The binder covers a largely β-strand surface of the tail terminator from an unclassified Caudoviricetes phage, where aromatic and aliphatic side chains lie among charged ones. The binder is a 76-residue miniprotein that lays a helix and a strand against this surface.

Target sequence: MSTPTAAGPFNELLAGLYATLDTGLDSAGVYDDVPERITKPYVTMGEMFSIPDNWHGGFGWDILFTTHVWTKARGFKSAVDIANEIIALLDHKRLAIDLPDSWSIVSIRFVQLQTLRDPDPEIRHVPVQFRIVIHQEV

Starting binder: YDFREPVREFLRRFAGTPEGLIVLPGGTINVWRDGSLEYTTPDGEVERAQARDEDELFRAVVRFAELAERERRRRQ

Here is the predicted structure of the unmutated complex.
Amino acid sequence: MSTPTAAGPFNELLAGLYATLDTGLDSAGVYDDVPERITKPYVTMGEMFSIPDNWHGGFGWDILFTTHVWTKARGFKSAVDIANEIIALLDHKRLAIDLPDSWSIVSIRFVQLQTLRDPDPEIRHVPVQFRIVIHQEV
Amino acid sequence: YDFREPVREFLRRFAGTPEGLIVLPGGTINVWRDGSLEYTTPDGEVERAQARDEDELFRAVVRFAELAERERRRRQ
Repeated sequence: MSTPTAAGPFNELLAGLYATLDTGLDSAGVYDDVPERITKPYVTMGEMFSIPDNWHGGFGWDILFTTHVWTKARGFKSAVDIANEIIALLDHKRLAIDLPDSWSIVSIRFVQLQTLRDPDPEIRHVPVQFRIVIHQEV
Repeated sequence: YDFREPVREFLRRFAGTPEGLIVLPGGTINVWRDGSLEYTTPDGEVERAQARDEDELFRAVVRFAELAERERRRRQ
């Protein structure tokens, strides 16, 4: 008897999102782990907060995904420019994200971003949040 | 980075579900309706907690998110 809860899509979704950003971003590289030698600006893959999607009998997930823009500049213009590239690549772009046939994105939507000050006054940090609904295919 | 805001958003959506999962670079956090939590490092080590109310649950999830961030930095 199979359980109603399937293994989550998290590695596959991260890999797909990473590939879309890596191919599409013009102004910064994207990293899961930033090598010590790499300097700002860059984008890091961040957190996924997820719950089961009850509408699909436990075989789907409703996910809050955050990616983070880091720049070294006075002011937020360059970080926000990179955030806008991320939004353009992901918002409503479910078909642009390469996934195994077993998973499909139902929706991906920009939620919000923040402009955060860092203790180092030259560093700017802009987390960019998306809501992703994804479900398992047969 | 302040995990409190995203944790509040998660908990608002978590209400009424049997479980939730938080995936971070420094590990994963399982949260269950009975208030139990597990933080699992990338190496597979597990830390457990039990929350008795919503305030304890919020603080526990934030604490585990901060542990995961420290684990990510340690591995760098």

Every structure here, and every gain, loss or tie, is computed rather than measured. Each mutant is made from the best design so far, the incumbent, and compared with it. Mutations are always in the binder.

## Mutant 1: R13K, F14I, E19Q

In the first helix, Arg13 forms a salt bridge with target Asp62 and Phe14 grazes target Ile51. On the strand, Glu19 rests on target Pro52. Is the target predicted to be held less tightly after R13K, F14I and E19Q?

No, about equally tightly, so the starting design stays. Lys13 loses the salt bridge and lies against target Ile51, which Ile14 and Gln19 only brush. Keeping a positive charge may soften the loss, but the effects cannot be separated.

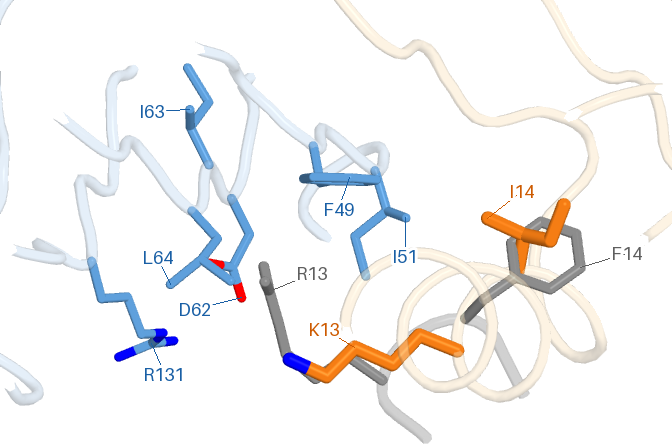
R13K and F14I near target Ile51, Asp62 and Leu64, with old side chains gray, new ones orange and target residues blue. Only one of the repeated predictions is pictured each time, with dashes for its possible hydrogen bonds; the text counts only contacts that most of the models share.

## Mutant 2: L21P, P25L, Q76E

Leu21 contacts target Phe10 and Trp61 and pairs its backbone with target Ser50. Pro25 has no steady partner, and Gln76 hydrogen-bonds to target Asp33. True or false: L21P, P25L and Q76E together should outperform the incumbent.

False, the mutant is predicted to fall far short, with no reliable placement on the target. Proline lacks the backbone NH used in strand pairing, making L21P a suspect, though Glu76 could also repel target Asp33.

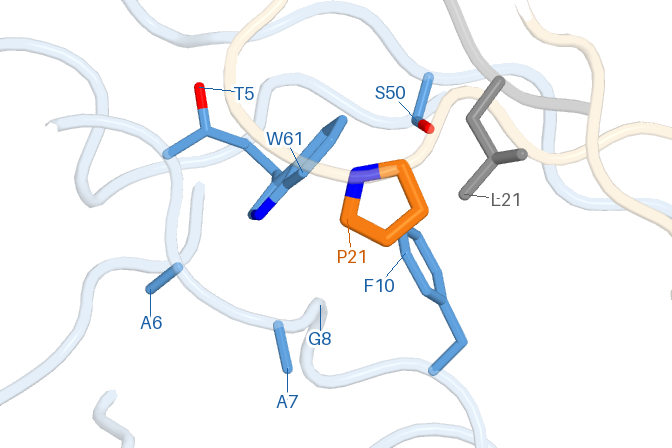
L21P, overlaid on the earlier pose, near target Phe10, Ser50 and Trp61.

## Mutant 3: A65M

Ala65, in the second helix, makes no lasting target contact. Is predicted binding better after A65M, or not?

Better, yes, and this becomes the incumbent. Met65 reaches target Phe49, already flanked by binder Pro6, Phe10 and Ile22. The longer nonpolar chain probably buries the ring more fully.

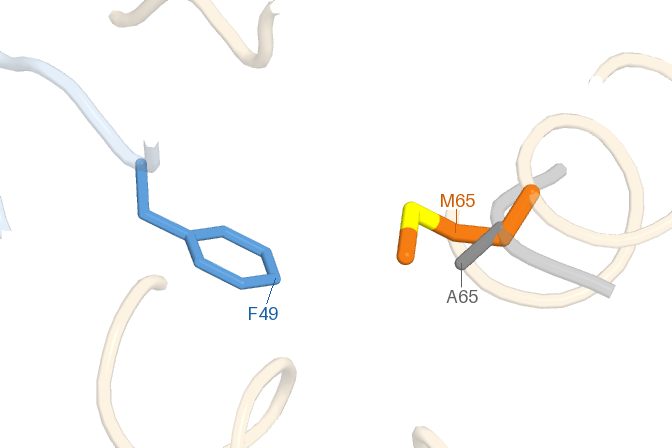
A65M beside target Phe49.

## Mutant 4: Y1N

Tyr1, at the binder's tip, hydrogen-bonds to target Glu47 and lies against target His68, Leu116 and His125. Does Y1N help or harm predicted binding?

It harms. Asn1 keeps no steady contact, probably being too small to span this patch.

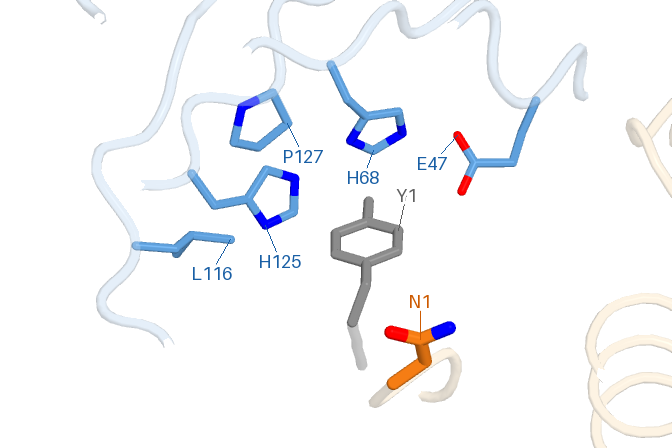
Y1N near target Glu47, His68, Leu116 and His125.

## Mutant 5: T17Q

Thr17, in the loop after the first helix, touches target Ile51. Is the target expected to be bound less tightly after T17Q?

No, more tightly, and the mutation joins A65M in the incumbent. Gln17 touches the same residue, while binder Arg72 loses a salt bridge to target Asp33. These contacts do not explain the gain.

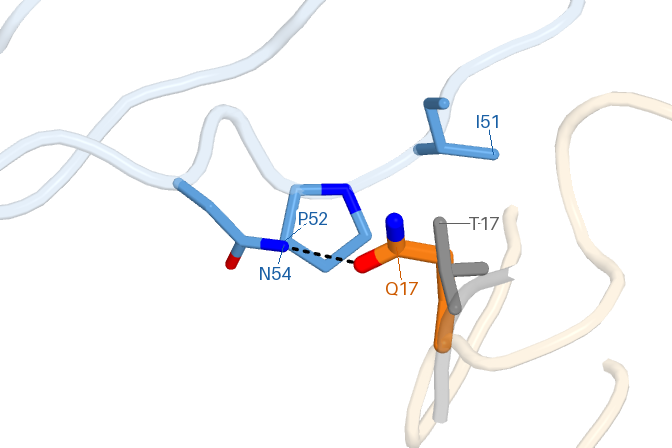
T17Q near target Ile51, Pro52 and Asn54.

## Mutant 6: R13I

Besides its salt bridge to target Asp62, Arg13 now hydrogen-bonds to the backbone of target Phe49 and Asp62 and leans on target Ile51 and Leu64. True or false: R13I would beat the incumbent in the predictions.

False, it would do far worse. Ile13 keeps the nonpolar contacts but none of the polar ones, suggesting that packing alone is insufficient here.

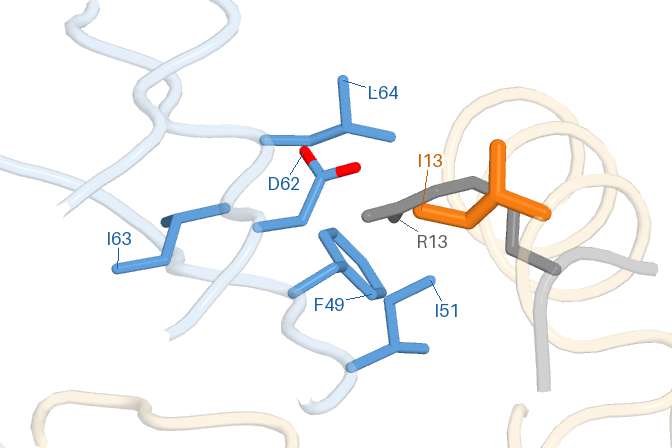
R13I among target Phe49, Ile51, Asp62 and Leu64.

## Mutant 7: P25A

Pro25, just past the strand, skims target Met45 and Gly46. Does computed binding improve with P25A, or not?

It is essentially unchanged, and the incumbent stays. Ala25 has no steady contact, so the proline's light touch probably contributes little.

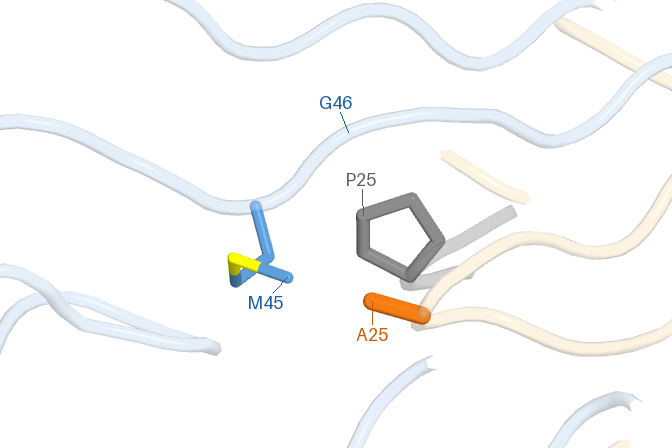
P25A near target Met45 and Gly46.

## Mutant 8: F14I

Phe14 only grazes target Ile51. Is F14I, on its own, expected to help or harm?

It is expected to harm. Ile14 sits more firmly against target Ile51, but binder Arg13 loses both hydrogen bonds to the target backbone. The branched side chain may disturb its neighbor. The tie in mutant 1 came in a different setting, with Arg13 also replaced.

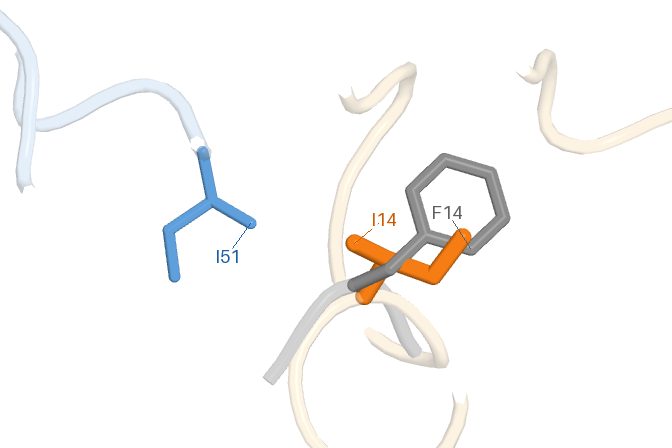
F14I beside target Ile51.

## Mutant 9: R13E

Arg13 pairs its positive charge with target Asp62 and bonds to the nearby backbone. Does the modelled grip on the target loosen after R13E?

Yes, greatly. Glu13 finds a salt bridge with target Arg131 but loses the arginine's bonds and packing. Across the lysine, isoleucine and glutamate mutants, the site appears to prefer a long, positive side chain.

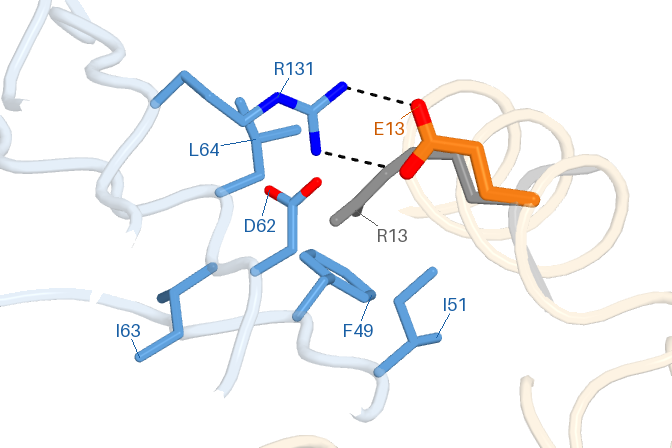
R13E near target Phe49, Asp62 and Arg131.

## Mutant 10: Q17R

Gln17 rests against target Ile51. True or false: Q17R is predicted to outdo the incumbent.

False, it underperforms. Arg17 scarcely reaches target Ile51 and Pro52, and binder Arg13 loses its hydrogen bond to the backbone of target Phe49. A second bulky positive group may unsettle Arg13.

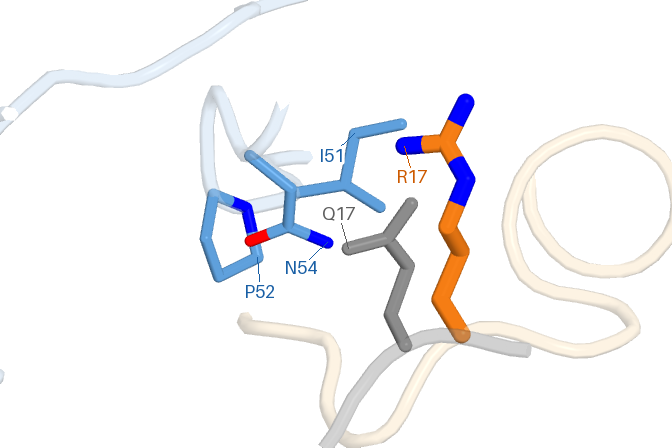
Q17R near target Ile51, Pro52 and Asn54.

## Mutant 11: Y1H

Tyr1 covers target His68, Leu116 and His125, and bonds to target Glu47. Is binding computed to be better after Y1H, or not?

No, it is worse. His1 merely brushes target Glu47 and His125. Together with Y1N, this suggests that the patch needs tyrosine's size and that a smaller ring will not do.

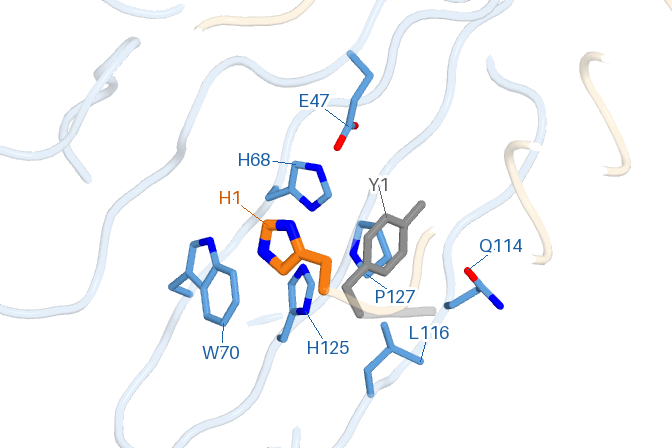
Y1H near target Glu47, His68, Leu116 and His125.

## Mutant 12: E9Q, L21R, A68S

Glu9, in the first helix, touches target Leu64. Leu21 lies on target Phe10 and Trp61, while Ala68, in the second helix, has no steady target contact. Do E9Q, L21R and A68S help or harm predicted binding?

They help, and all three enter the incumbent. Gln9 keeps its contact and adds a hydrogen bond to target Gln129. Arg21 preserves the aromatic contacts and strand pairing and bonds to the backbone of target Ala6. Ser68 stays clear of the target, and binder Tyr1 loses its bond to target Glu47. The new hydrogen bonds may explain the gain, but no mutation is tested alone.

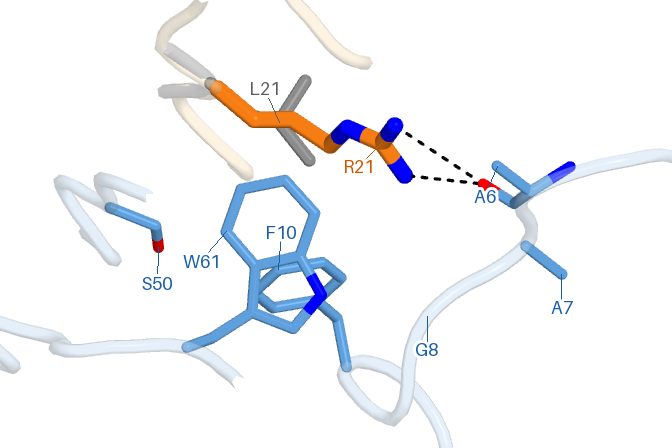
L21R near target Ala6, Phe10, Ser50 and Trp61.

## Mutant 13: E19Q, R21L, V23A

Along the strand, Glu19 touches target Pro52, Arg21 reaches target Ala6, Phe10 and Trp61, and Val23 meets target Phe10 and pairs with target Met48. Is the predicted hold weaker after E19Q, R21L and V23A?

Yes, it is weaker. Gln19 moves to target Pro4, Leu21 cannot bond to target Ala6, and Ala23 keeps valine's partners with a smaller side chain. Strand pairing survives, so the cost probably lies in the side chains, though which one is unclear.

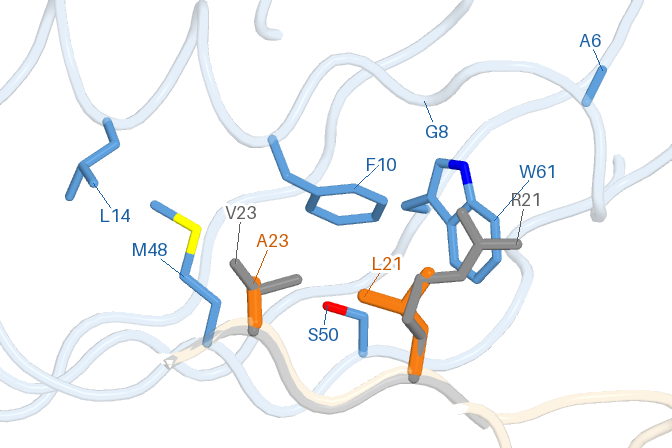
R21L and V23A near target Ala6, Phe10, Met48 and Trp61.

## Mutant 14: P25A

In the present incumbent, Pro25 still only skims target Met45 and Gly46. True or false: P25A should come out ahead this time.

False, the two are predicted to roughly tie, and proline stays. Ala25 again lacks a steady partner, consistent with a position at the interface's margin.

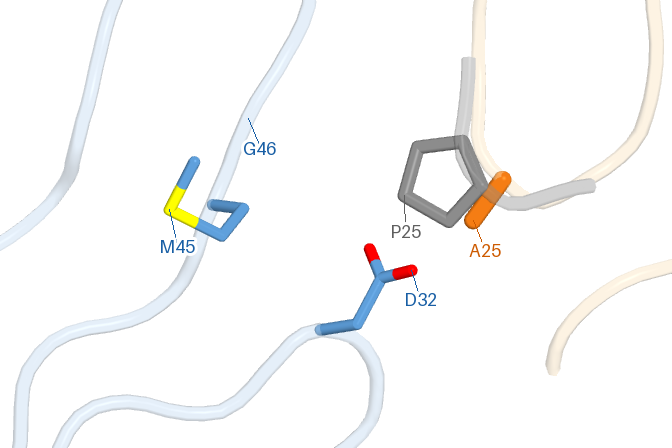
P25A near target Asp32, Met45 and Gly46.

## Mutant 15: I22Q

Ile22, on the strand, presses against target Phe49. Is modelled binding better after I22Q, or not?

It is far worse, and no dependable bound arrangement emerges. A polar amide probably disrupts the nonpolar cluster around target Phe49, and glutamine may also support the strand less well.

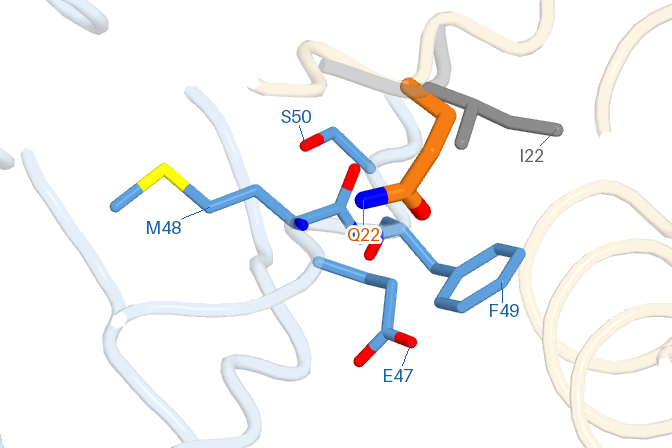
I22Q, overlaid on the earlier pose, near target Glu47, Met48, Phe49 and Ser50.

## Mutant 16: F3K, F10M, Q76N

In the first helix, Phe3 grazes target Glu47 and binder Phe10 sits against target Phe49. Gln76 hydrogen-bonds to target Asp33. Do F3K, F10M and Q76N help or harm in the predictions?

They harm greatly, and the binder shifts position. Lys3 gains a salt bridge to target Glu47 and Met10 still meets target Phe49, but Asn76 loses contact, and binder Arg13 loses its bond to the backbone of target Phe49. Removing two aromatic rings may loosen the helix's seating, though no single mutation can be blamed.

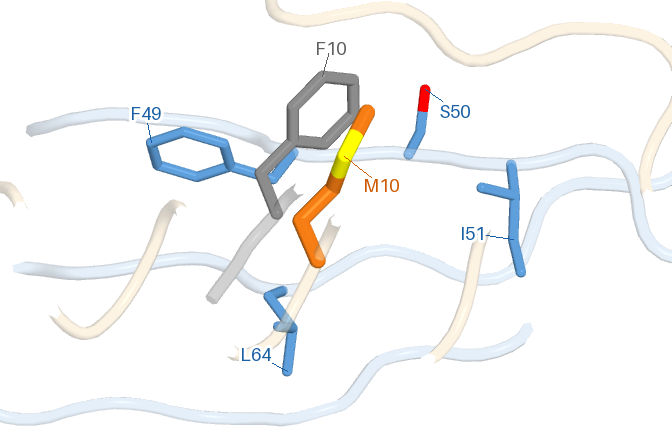
F10M near target Phe49, Ser50, Ile51 and Leu64.

## The overall design

Mutant 12 is the best design, carrying E9Q, T17Q, L21R, A65M and A68S. It is predicted to bind far better than the starting design, with a confidently modelled interface.

Final binder: YDFREPVRQFLRRFAGQPEGRIVLPGGTINVWRDGSLEYTTPDGEVERAQARDEDELFRAVVRFMELSERERRRRQ

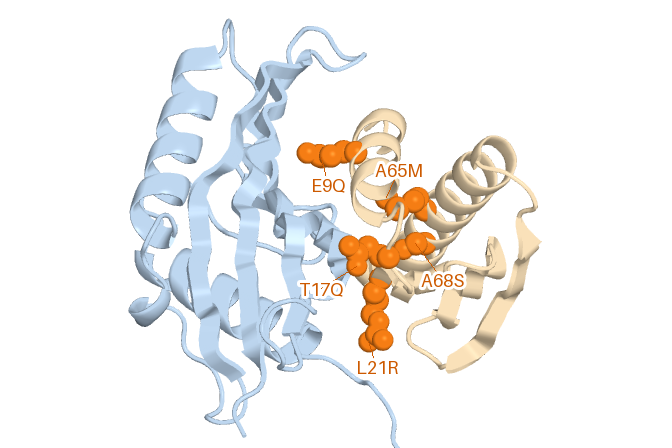
The final complex, with the target pale blue, the binder pale orange and side chains that differ from the start as orange spheres.

## What this target wants

The predictions favor a nonpolar enclosure for target Phe49, supplied by binder Pro6, Phe10, Ile22 and Met65. Beside it, they favor a binder strand whose positions 21 and 23 pair with target Ser50 and Met48 while their side chains cover target Phe10.

At binder position 13, arginine suits target Asp62 and the nearby backbone. Position 1 prefers tyrosine's large ring over target His68, Leu116 and His125, and position 17 does best with glutamine against target Ile51. Gln9 and Arg21 add hydrogen bonds, although their support comes only from combined mutations. Position 25 accepts proline or alanine.

The predictions argue against a polar residue at binder position 22, a nonpolar or acidic one at 13, a smaller one at 1 and, less certainly, proline within the pairing strand. They also disfavor changes that cost Arg13 its hydrogen bonds to the target backbone, as isoleucine at 14 and arginine at 17 do.